# Mutating an antibody Fv against an ArsR-type helix-turn-helix protein

The surface covered by this antibody ran across helices, strands and connecting loops, and mixed charged side chains with hydrophobic ones. It belonged to an HTH arsR-type domain-containing protein from unclassified Flavobacteriales, and the sequence used may be just one domain of that protein. All the complexes described here were modeled, and all binding outcomes were predicted from them rather than measured.

Target sequence: MQEKSIKIASLLKSVAHPIRIKVIRLIFENESLSVSQIHTLLNIDQPVVSLHLGILKKHGVINSKKEGKNSYYYIVNRSIIQIIEIISNDYHVN

Starting Fv: VH: QVQLVESGGGLIQPGGSLRLSCAVSGFTVSSAFMTWVRQAPGKGLEWVSVITRGGIIGYADSVVGRFTISRDNSKNTLYLQMNSLRAEDTAVYYCASKTVDLYTLERKDYWGQGTLVTVSS VL: DIQMTQSPSTLSASVGDRVTITCRASQSIDILLAWYQQKPGKAPKLLIYDASTLQSGVPSRFSGSGSGTEFTLTISSLQPDDFATYYCQQSFIGNKYTFGQGTKVDIK

The two are predicted to dock like this:
């Protein structure tokens, strides 16, 4: 198995969850969001939001930066946005 | 063709209020990041406010609490409600947009030509 | 807030010169920096976004570089159309944007 294929599979697994797909889209639509903003917008408990953000950050999909007392999350792997867009359009066209 | 047209500028006394409008054609106002940027005479550009595609709003510290950005999808128009105006709010106010193509990630900016707000006794 | 400092504030140059303008952020903004050109009486025009990506339709003599806190706009061979004021802008965190104070490029 090629090492490149293993890395691609790991990246895809890191986004393969309904909450994580919603979080990725929401962050992209707003450039950056804090945990409390995601909690409010998606109506998902903050510990659950933090767990999913941790998975995405560990795999290099998002990164964070402190501004005051909040950490804001932003997309760093924009290929994920393009992949989600392609699949979403195909799913709606069937 | 994309077009942004600002209106509602004019002369107002300190403490007064104005509402600026930006009529948008060629795209849906909610599909883009929409911003207000101002430029005092002879001065540089100053960001004023943004409303994101998802409806998150930001303000510059100099205007927070006094200015309100909003959009009306049925009229395809961006607004800036300006209250408690001060002399330092005197500027040309630009409406600007940013869109990003989700397939190519290409960014496009569009700007209006601005509307002058003068705050003077 | 993230402060953006441009240098120089004004420069004089001749057609054909290589022009370099720098922009410094008060904290790291990754690559989330744009460069704008503005001529008197006109709205600003986007030249470069994401520090180094050239906007469609912008001449290739313009280029951008940098990441973190230090960024550069370069005009490789200045043309008559390039005499203008240039601004950097950050759009990094918390939906708060900041412009640099501007760099005016005048004819020598």
């Amino acid at each position: 198995m090629q090492e490149k294929s293993i890395k691609i599979a790991s990246l895809l697994k890191s986004v393969a969850h309904p909450i994580r797909i919603k979080v990725i889209r929401l962050i992209f639509e707003n450039e950056s969001l804090s945990v409390s903003q995601i909690h409010t917008l998606l109506n998902i408990d903050q510990p659950v939001v933090s767990l999913h953000l941790g998975i995405l950050k560990k795999h290099g999909v998002i990164n964070s930066k402190k501004e005051g007392k909040n950490s804001y999350y932003y997309i760093v792997n924009r290929s994920i946005i393009q992949i989600i867009e392609i699949i979403s359009n195909d799913y709606h066209v069937n | 063709q994309v077009q942004l047209v600002e209106s509602g500028g004019g002369l107002i006394q300190p403490g007064g209020s104005l509402r600026l409008s930006c009529a948008v054609s060629g795209f849906t106002v909610s599909s883009a990041f929409m911003t207000w940027v101002r430029q005092a005479p002879g001065k540089g550009l100053e960001w004023v406010s943004v409303i994101t595609r998802g409806g998150i709003i930001g303000y510059a510290d100099s205007v927070v609490g006094r200015f309100t950005i909003s959009r009306d999808n049925s009229k395809n128009t961006l607004y800036l409600q300006m209250n408690s105006l001060r002399a330092e709010d005197t500027a040309v106010y630009y409406c600007a947009s940013k869109t990003v193509d989700l397939y190519t990630l290409e960014r496009k900016d569009y700007w209006g030509q601005g509307t002058l707000v003068t705050v003077s006794s | 807030d993230i402060q953006m400092t441009q240098s120089p504030s004004t420069l004089s140059a001749s057609v054909g010169d290589r022009v370099t303008i720098t922009c410094r952020a008060s904290q790291s903004i990754d690559i989330l920096l744009a460069w704008y050109q503005q001529k008197p009486g006109k709205a600003p025009k986007l030249l470069i976004y994401d520090a180094s990506t050239l906007q469609s339709g912008v001449p290739s003599r313009f280029s951008g570089s940098g990441s973190g806190t230090e960024f550069t706009l370069t005009i490789s061979s200045l043309q008559p159309d390039d005499f203008a004021t240039y601004y950097c802008q950050q759009s990094f965190i918390g939906n708060k944007y900041t412009f640099g104070q501007g760099t005016k490029v005048d004819i020598k």

Residues are numbered sequentially along each chain, without an antibody numbering scheme. Antibody residues are labeled heavy or light.

One part of the target surface was a helix and loop running from F28 to L33, with Q37 and L41 nearby. Another was a helical face carrying R78, I81, Q82, E85, I86 and N89. Strands presented K65, E67, Y72 and Y74. In the starting complex, CDR-H1 and CDR-H2 met the first region, CDR-H3 reached from there to the helical face, and CDR-L3 lay across the loop and strands.

Each mutant was made from, and compared with, the working design, meaning the best one found up to that point.

## Light D50H and light I93D

Combining light D50H with light I93D made the antibody far less likely to bind, by the model. Light D50, in CDR-L2, had formed a salt bridge with the target's R78, and light I93, in CDR-L3, had rested against the target's S32, K65, E67, Y72 and Y74.

No reliable pose emerged, so the new contacts were unknown. Histidine could not supply the negative charge that suited R78, and aspartate would have brought one close to E67 and the tyrosine rings. Either could have been costly, and the starting design was retained.

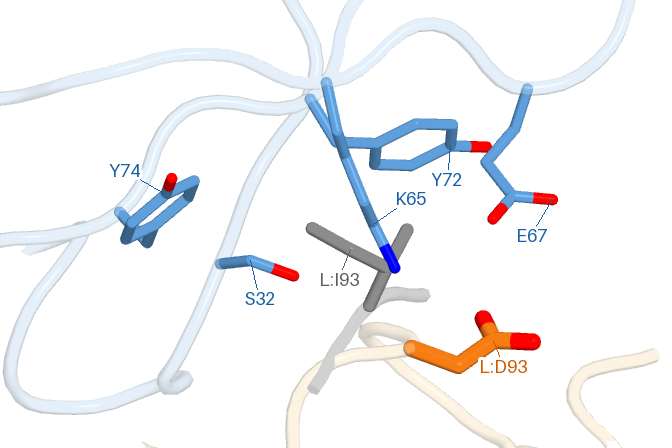
Light I93D is shown with target S32, K65, E67, Y72 and Y74, with the old side chain in gray, the new one in orange and target residues in blue. The close-ups each come from a single predicted structure, whose polar contacts are dashed; the discussion ignores those that don't recur across predictions.

## Heavy L102Y and heavy Y103L

Predicted affinity increased with heavy L102Y and heavy Y103L, which swapped neighboring side chains in CDR-H3. Tyrosine at 102 kept the leucine's contacts with the target's F28 and E85 and also reached I81. Leucine at 103 preserved a backbone hydrogen bond to the target's Q82 and packing against E85 and I86, but gave up the tyrosine's packing and hydrogen bond with N89.

A ring may have been better used beside F28 and I81, though the pair could only be credited together. Both mutations entered the working design.

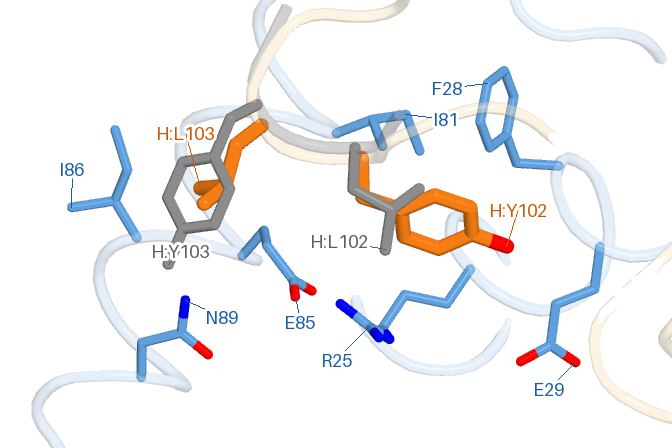
Heavy L102Y and Y103L are shown with target R25, F28, E29, I81, E85, I86 and N89.

## Light G94A

Light G94A outperformed the working design in silico. This CDR-L3 residue kept its backbone hydrogen bond to the target's S32, and the added methyl group settled against the target's Y72. Alanine probably filled a small gap, and may also have stiffened the loop, since it allows fewer backbone conformations than glycine. The mutation was carried forward.

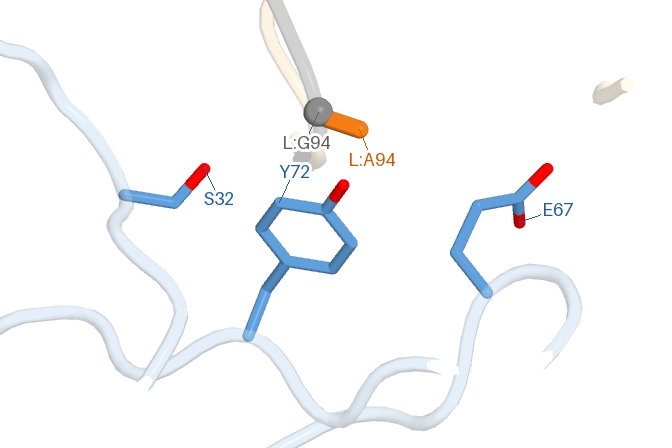
Light G94A is shown with target S32, E67 and Y72.

## Heavy I56F and light S91N

With heavy I56F and light S91N, predicted affinity decreased sharply. Heavy I56, in CDR-H2, had touched the target's N30 and L33. Phenylalanine stayed on N30 and made a backbone hydrogen bond to it, but left L33. Position 91 of CDR-L3 only grazed the target's E31, before and after.

Elsewhere, heavy G54 gained a backbone hydrogen bond with the target's E29, while light I93 lost the target's K65, E67 and Y72. One or both mutations may have shifted the Fv away from the strands. Neither was kept.

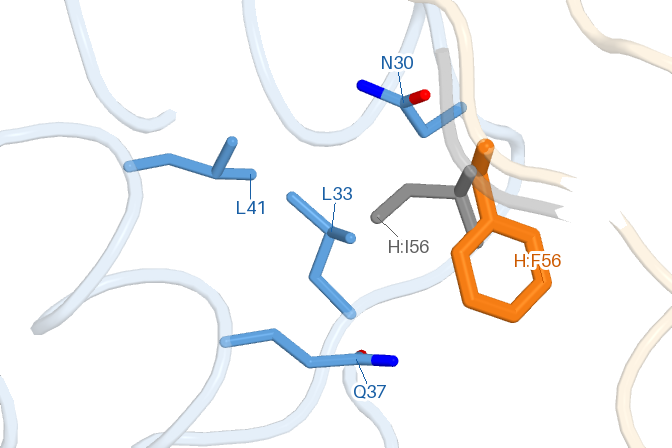
Heavy I56F is shown with target N30, L33, Q37 and L41.

## Light A94S and light Y97E

The mutant carrying light A94S and light Y97E, both in CDR-L3, underperformed by a wide margin in silico. Serine hydrogen-bonded to the target's E67 but lost alanine's contacts with S32 and Y72. Light Y97 had packed against and hydrogen-bonded to the target's E31, whereas glutamate set a like charge beside it.

Light I93 also left the target's Y74, and light N95 lost its bond to the backbone of the target's N30. Repulsion at E31 was a plausible cause, although the serine may have contributed. The pair was dropped.

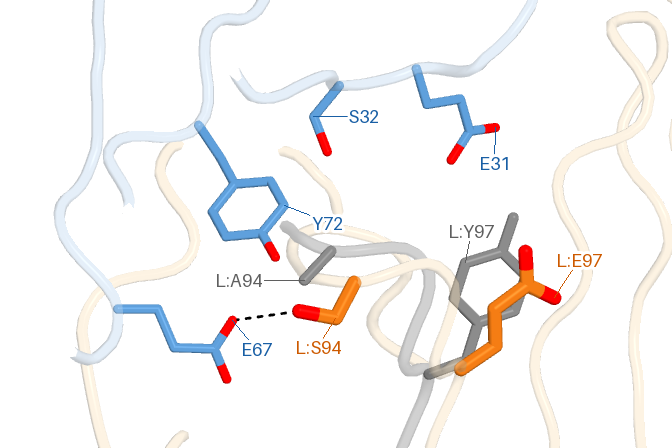
Light A94S and Y97E are shown with target E31, S32, E67 and Y72.

## Heavy G54E

Heavy G54E left the antibody much less likely to bind, by the model. The CDR-H2 glycine had made only marginal contact with the target's E29 and N30. Glutamate reached the target's L26, but put its charge near E29.

Heavy R53 and Y102 gained contacts with E29, including a salt bridge from the arginine, while light S28 and I93 lost contacts with the target's K65 and Y74, respectively. Charge repulsion, added bulk or lost backbone flexibility could each have been responsible. Glycine stayed.

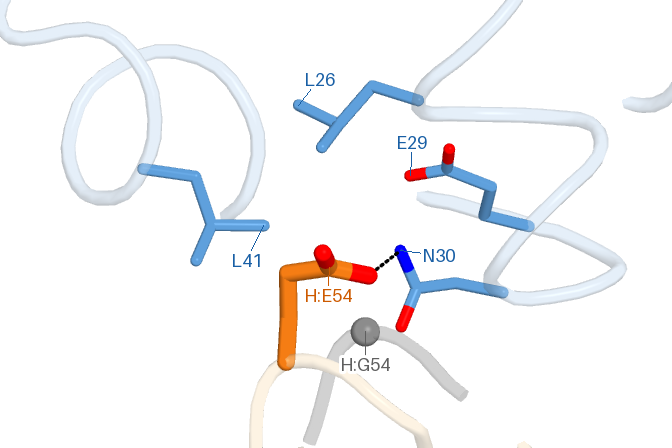
Heavy G54E is shown with target L26, E29, N30 and L41.

## Heavy Y102L and light A94Y

Predicted affinity decreased when heavy Y102L was paired with light A94Y. Returning to leucine at 102 gave up the target's I81. Tyrosine at 94 lay against the target's E67, without alanine's hydrogen bond to S32 or its packing on Y72.

Heavy V100 also lost the target's F28, and light I93 and N95 lost the target's E67 and N30, respectively. The ring may have been too large for its place in CDR-L3, but both mutations removed contacts, and the working design stood.

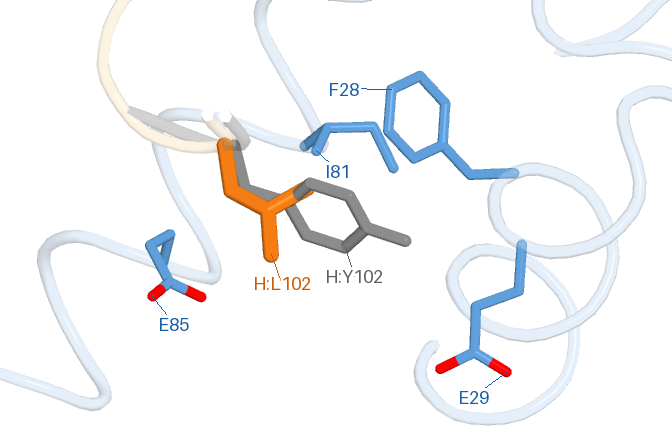
Heavy Y102L is shown with target F28, E29, I81 and E85.

## Heavy T104Y and light S91R

Heavy T104Y with light S91R strongly underperformed in silico. Position 104 of CDR-H3 remained at the fringe of the target's Q82. Arginine at 91 went well beyond serine's glancing contact, packing against the target's E31 and forming a salt bridge with it.

Heavy R53, I56 and V100 gained contacts too, but heavy F33 lost its packing against the target's E29, N30 and E31. Heavy K98 already paired with E31 in the working design, so another long cation may have crowded the site. The role of T104Y remained unresolved, and both mutations were discarded.

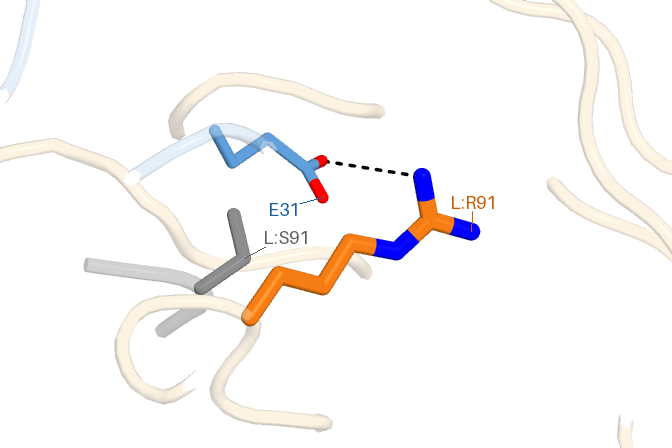
Light S91R is shown with target E31.

## Heavy F33I and light N95H

By the model, the mutant with heavy F33I and light N95H was more likely to bind. In CDR-H1, phenylalanine had covered the target's E29, N30 and E31, while isoleucine touched only E31. In CDR-L3, histidine kept asparagine's hydrogen bond to the backbone of the target's N30 and added one to the backbone of S32.

Heavy R53, heavy I56 and light I93 gained packing against the target's E29, Q37 and S32, respectively. A smaller residue at 33 may have let the loop sit more closely, with histidine securing it. The pair joined the working design.

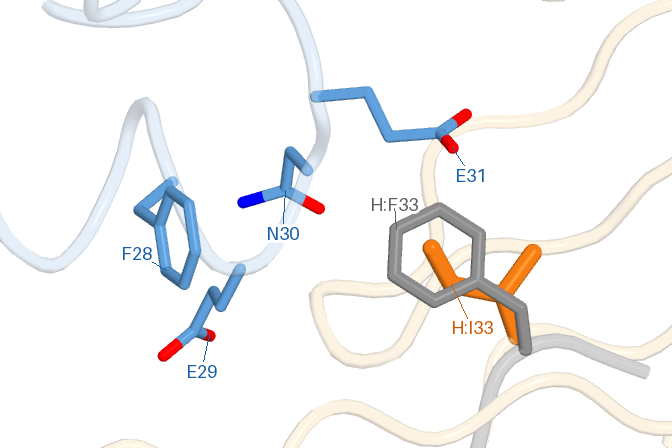
Heavy F33I is shown with target F28, E29, N30 and E31.

## Heavy I33L and light H95R

Heavy I33L together with light H95R decreased predicted affinity. Leucine touched the target's E31 as isoleucine had. Arginine abandoned histidine's bonds to the backbone of the target's N30 and S32, and instead packed against and hydrogen-bonded to Y72.

Heavy I56 lost the target's L41, and light I93 lost S32. The contacts suggested that arginine was too long to hold the loop, although leucine was not tested separately. Neither mutation was adopted.

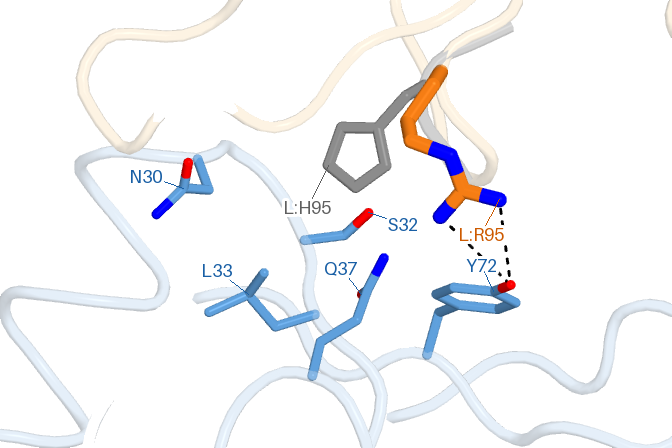
Light H95R is shown with target N30, S32, L33, Q37 and Y72.

## Heavy T52S and light I93L

A large decrease in predicted affinity followed heavy T52S and light I93L. In CDR-H2, serine preserved threonine's packing and hydrogen bond with the target's N30. Leucine at 93 retained only the target's E67, losing S32, K65, Y72 and Y74.

Light A94 and S28 also lost their backbone hydrogen bonds to the target's S32 and K65. Leucine branches one carbon farther from the backbone than isoleucine, and that shape may have fitted the strands poorly. An effect of T52S could not be excluded, and the pair was set aside.

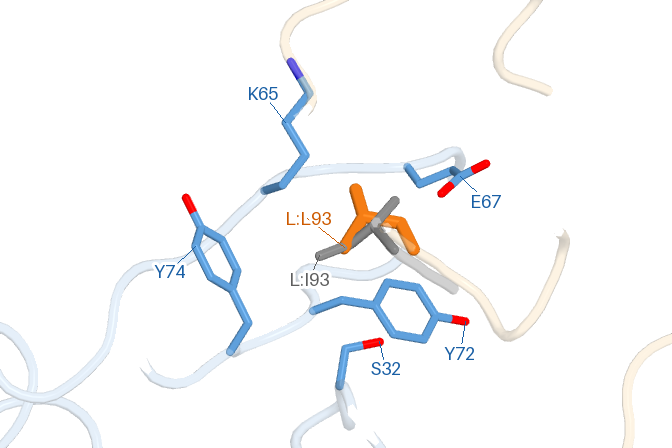
Light I93L is shown with target S32, K65, E67, Y72 and Y74.

## Heavy I56L

On its own, heavy I56L underperformed in silico. Isoleucine had touched the target's N30, L33, Q37 and L41, whereas leucine reached only N30 and L33. Because the two side chains are similar in size and hydrophobicity, shape was the likely difference. Isoleucine was retained.

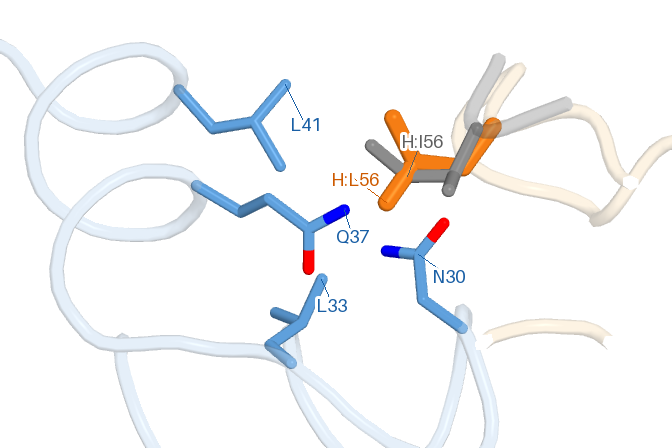
Heavy I56L is shown with target N30, L33, Q37 and L41.

## Heavy R53L

Heavy R53L left predicted affinity about the same. Both side chains at this CDR-H2 position lay against the target's E29, and heavy Y102 gained a hydrogen bond to that glutamate. Arginine had made no salt bridge with E29 in the working design, which may explain why its charge was dispensable. The mutation was not carried forward.

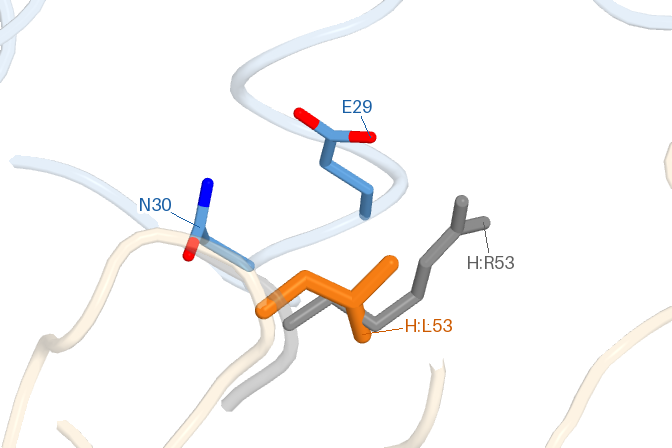
Heavy R53L is shown with target E29 and N30.

## Light I93K and light A94Y

Light I93K combined with light A94Y was far less likely to bind, by the model. Of isoleucine's partners on the target, lysine kept only E67, and formed no salt bridge with it. Tyrosine packed against the target's S32, Y72 and Y74, but lost alanine's backbone hydrogen bond to S32 and its contact with E67.

Light Q27 and S28 lost their bonds to the target's K65, and heavy I56 left L41. The larger side chains apparently displaced the compact pair's fit without making up for it. Both were rejected.

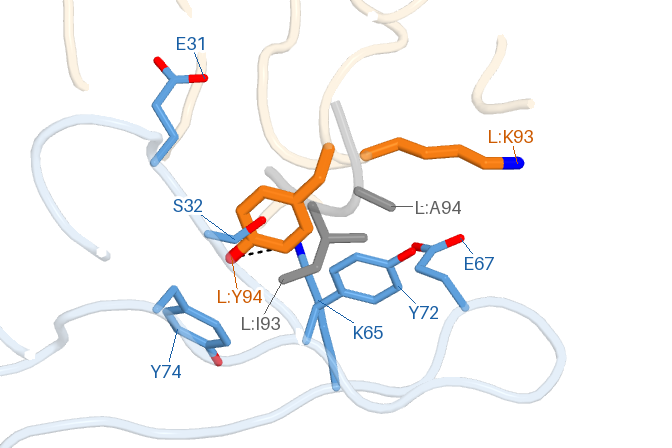
Light I93K and A94Y are shown with target E31, S32, K65, E67, Y72 and Y74.

## Light L32I and light F92W

The mutant with light L32I and light F92W performed on a par with the working design in silico. Position 32 of CDR-L1 only brushed the target's R78 with either side chain. In CDR-L3, tryptophan lay against the target's K65 and Y74, as phenylalanine had. The larger ring seemed to fit without finding new partners, and the working design was unchanged.

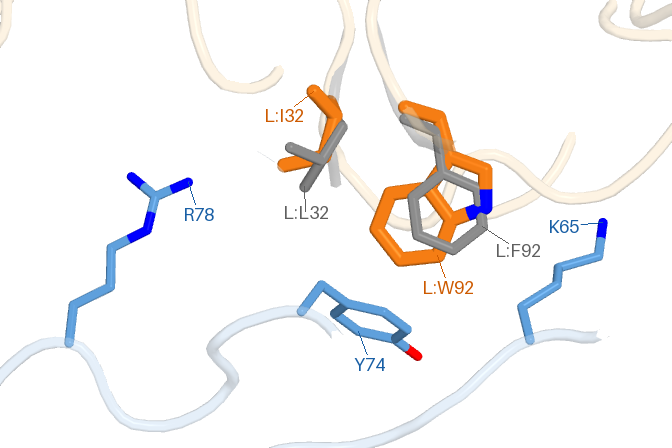
Light L32I and F92W are shown with target K65, Y74 and R78.

## Light I93V

Predicted affinity was essentially unchanged by light I93V. Valine lost the target's E67 but kept S32, K65, Y72 and Y74, while light D30 gained a hydrogen bond to Y74. Valine shares isoleucine's branch at the beta carbon, which may explain why it preserved packing that leucine and lysine had lost in their double mutants. Isoleucine remained in place.

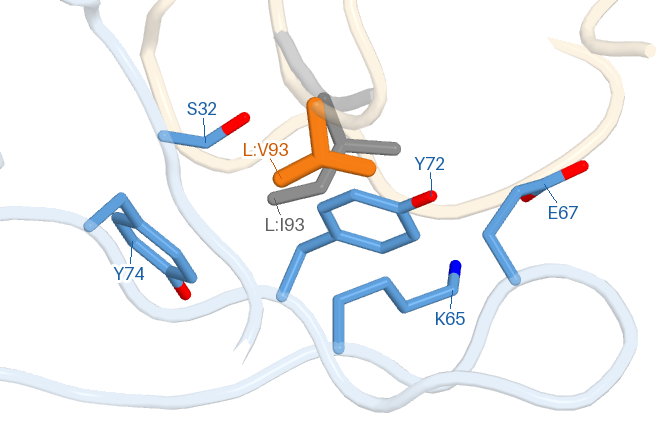
Light I93V is shown with target S32, K65, E67, Y72 and Y74.

## Heavy R53N and heavy I56L

Pairing heavy R53N with heavy I56L made binding less likely, by the model. Asparagine kept arginine's packing against the target's E29. Leucine touched the target's N30, L33 and, this time, L41, but again missed Q37. Light I93 also lost the target's Y74. Since I56L alone had decreased predicted affinity, it was the likelier cause. Neither mutation was kept.

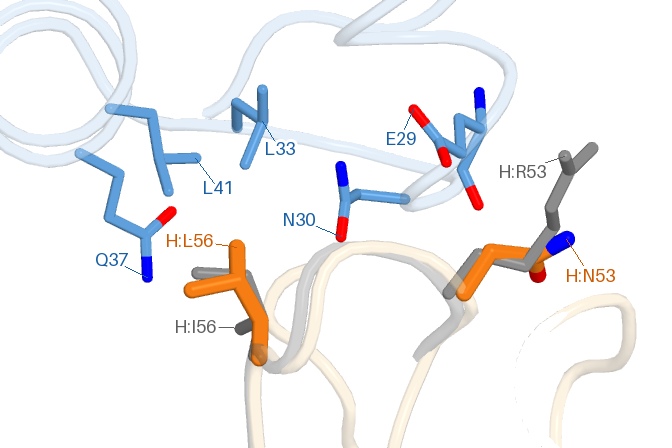
Heavy R53N and I56L are shown with target E29, N30, L33, Q37 and L41.

## Heavy R53K and light F92Y

Heavy R53K with light F92Y was about as likely to bind as the working design, by the model. Lysine rested against the target's E29, as arginine had. Tyrosine kept phenylalanine's packing against the target's K65 and Y74 and added a hydrogen bond to Y74, while light S28 lost its backbone bond to K65. These small changes may have offset one another, and the working design was retained.

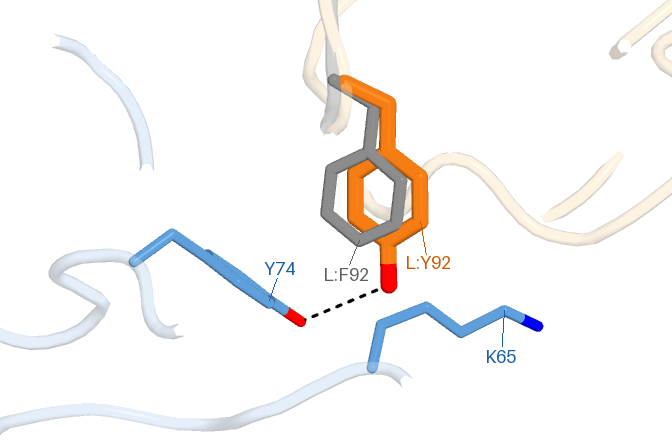
Light F92Y is shown with target K65 and Y74.

## The final design

The best design overall carried heavy F33I, L102Y and Y103L, with light G94A and N95H. It far outperformed the starting Fv in silico, and its interface was predicted with confidence.

Final Fv: VH: QVQLVESGGGLIQPGGSLRLSCAVSGFTVSSAIMTWVRQAPGKGLEWVSVITRGGIIGYADSVVGRFTISRDNSKNTLYLQMNSLRAEDTAVYYCASKTVDYLTLERKDYWGQGTLVTVSS VL: DIQMTQSPSTLSASVGDRVTITCRASQSIDILLAWYQQKPGKAPKLLIYDASTLQSGVPSRFSGSGSGTEFTLTISSLQPDDFATYYCQQSFIAHKYTFGQGTKVDIK

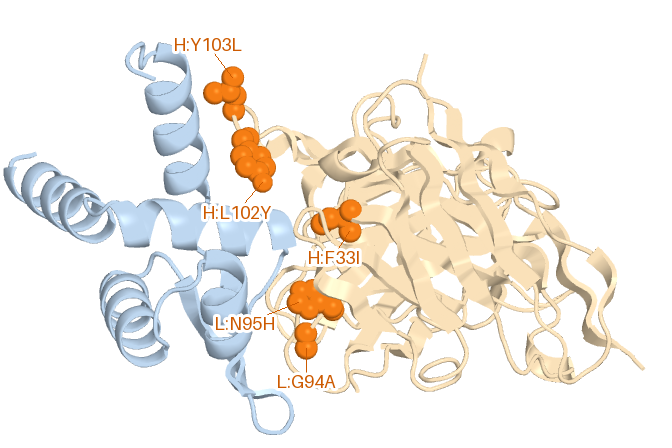
The whole final complex is shown with the target in pale blue, the antibody in pale orange and the side chains that differ from the start as orange spheres.

## What this target wants from a binder

Around the target's N30, E31 and S32, the predictions favored close packing and hydrogen bonds. Heavy T52 and G54 bonded to N30, and light H95 to the loop's backbone. E31 was met by heavy K98 and light Y97, with heavy I33 packed alongside. Nearby, heavy I56 suited the target's L33, Q37 and L41 better than leucine did.

On the strands, the predictions favored a beta-branched hydrophobic residue at light 93 and alanine at light 94, against the target's Y72 and Y74. Light 92 accepted phenylalanine, tyrosine or tryptophan. On the helical face, they favored heavy Y102 and L103 as a pair, covering the target's F28, I81, E85 and I86. Light D50 paired with the target's R78, though it was never tested alone. Heavy 53 seemed to need no charge.

The predictions argued against acidic side chains near the target's E29, E31 or E67, and against bulky replacements at light 91, 94 or 95, although most of that evidence came from double mutants. A new salt bridge or hydrogen bond did not raise predicted affinity when it came at the expense of the existing fit to the loop and strands.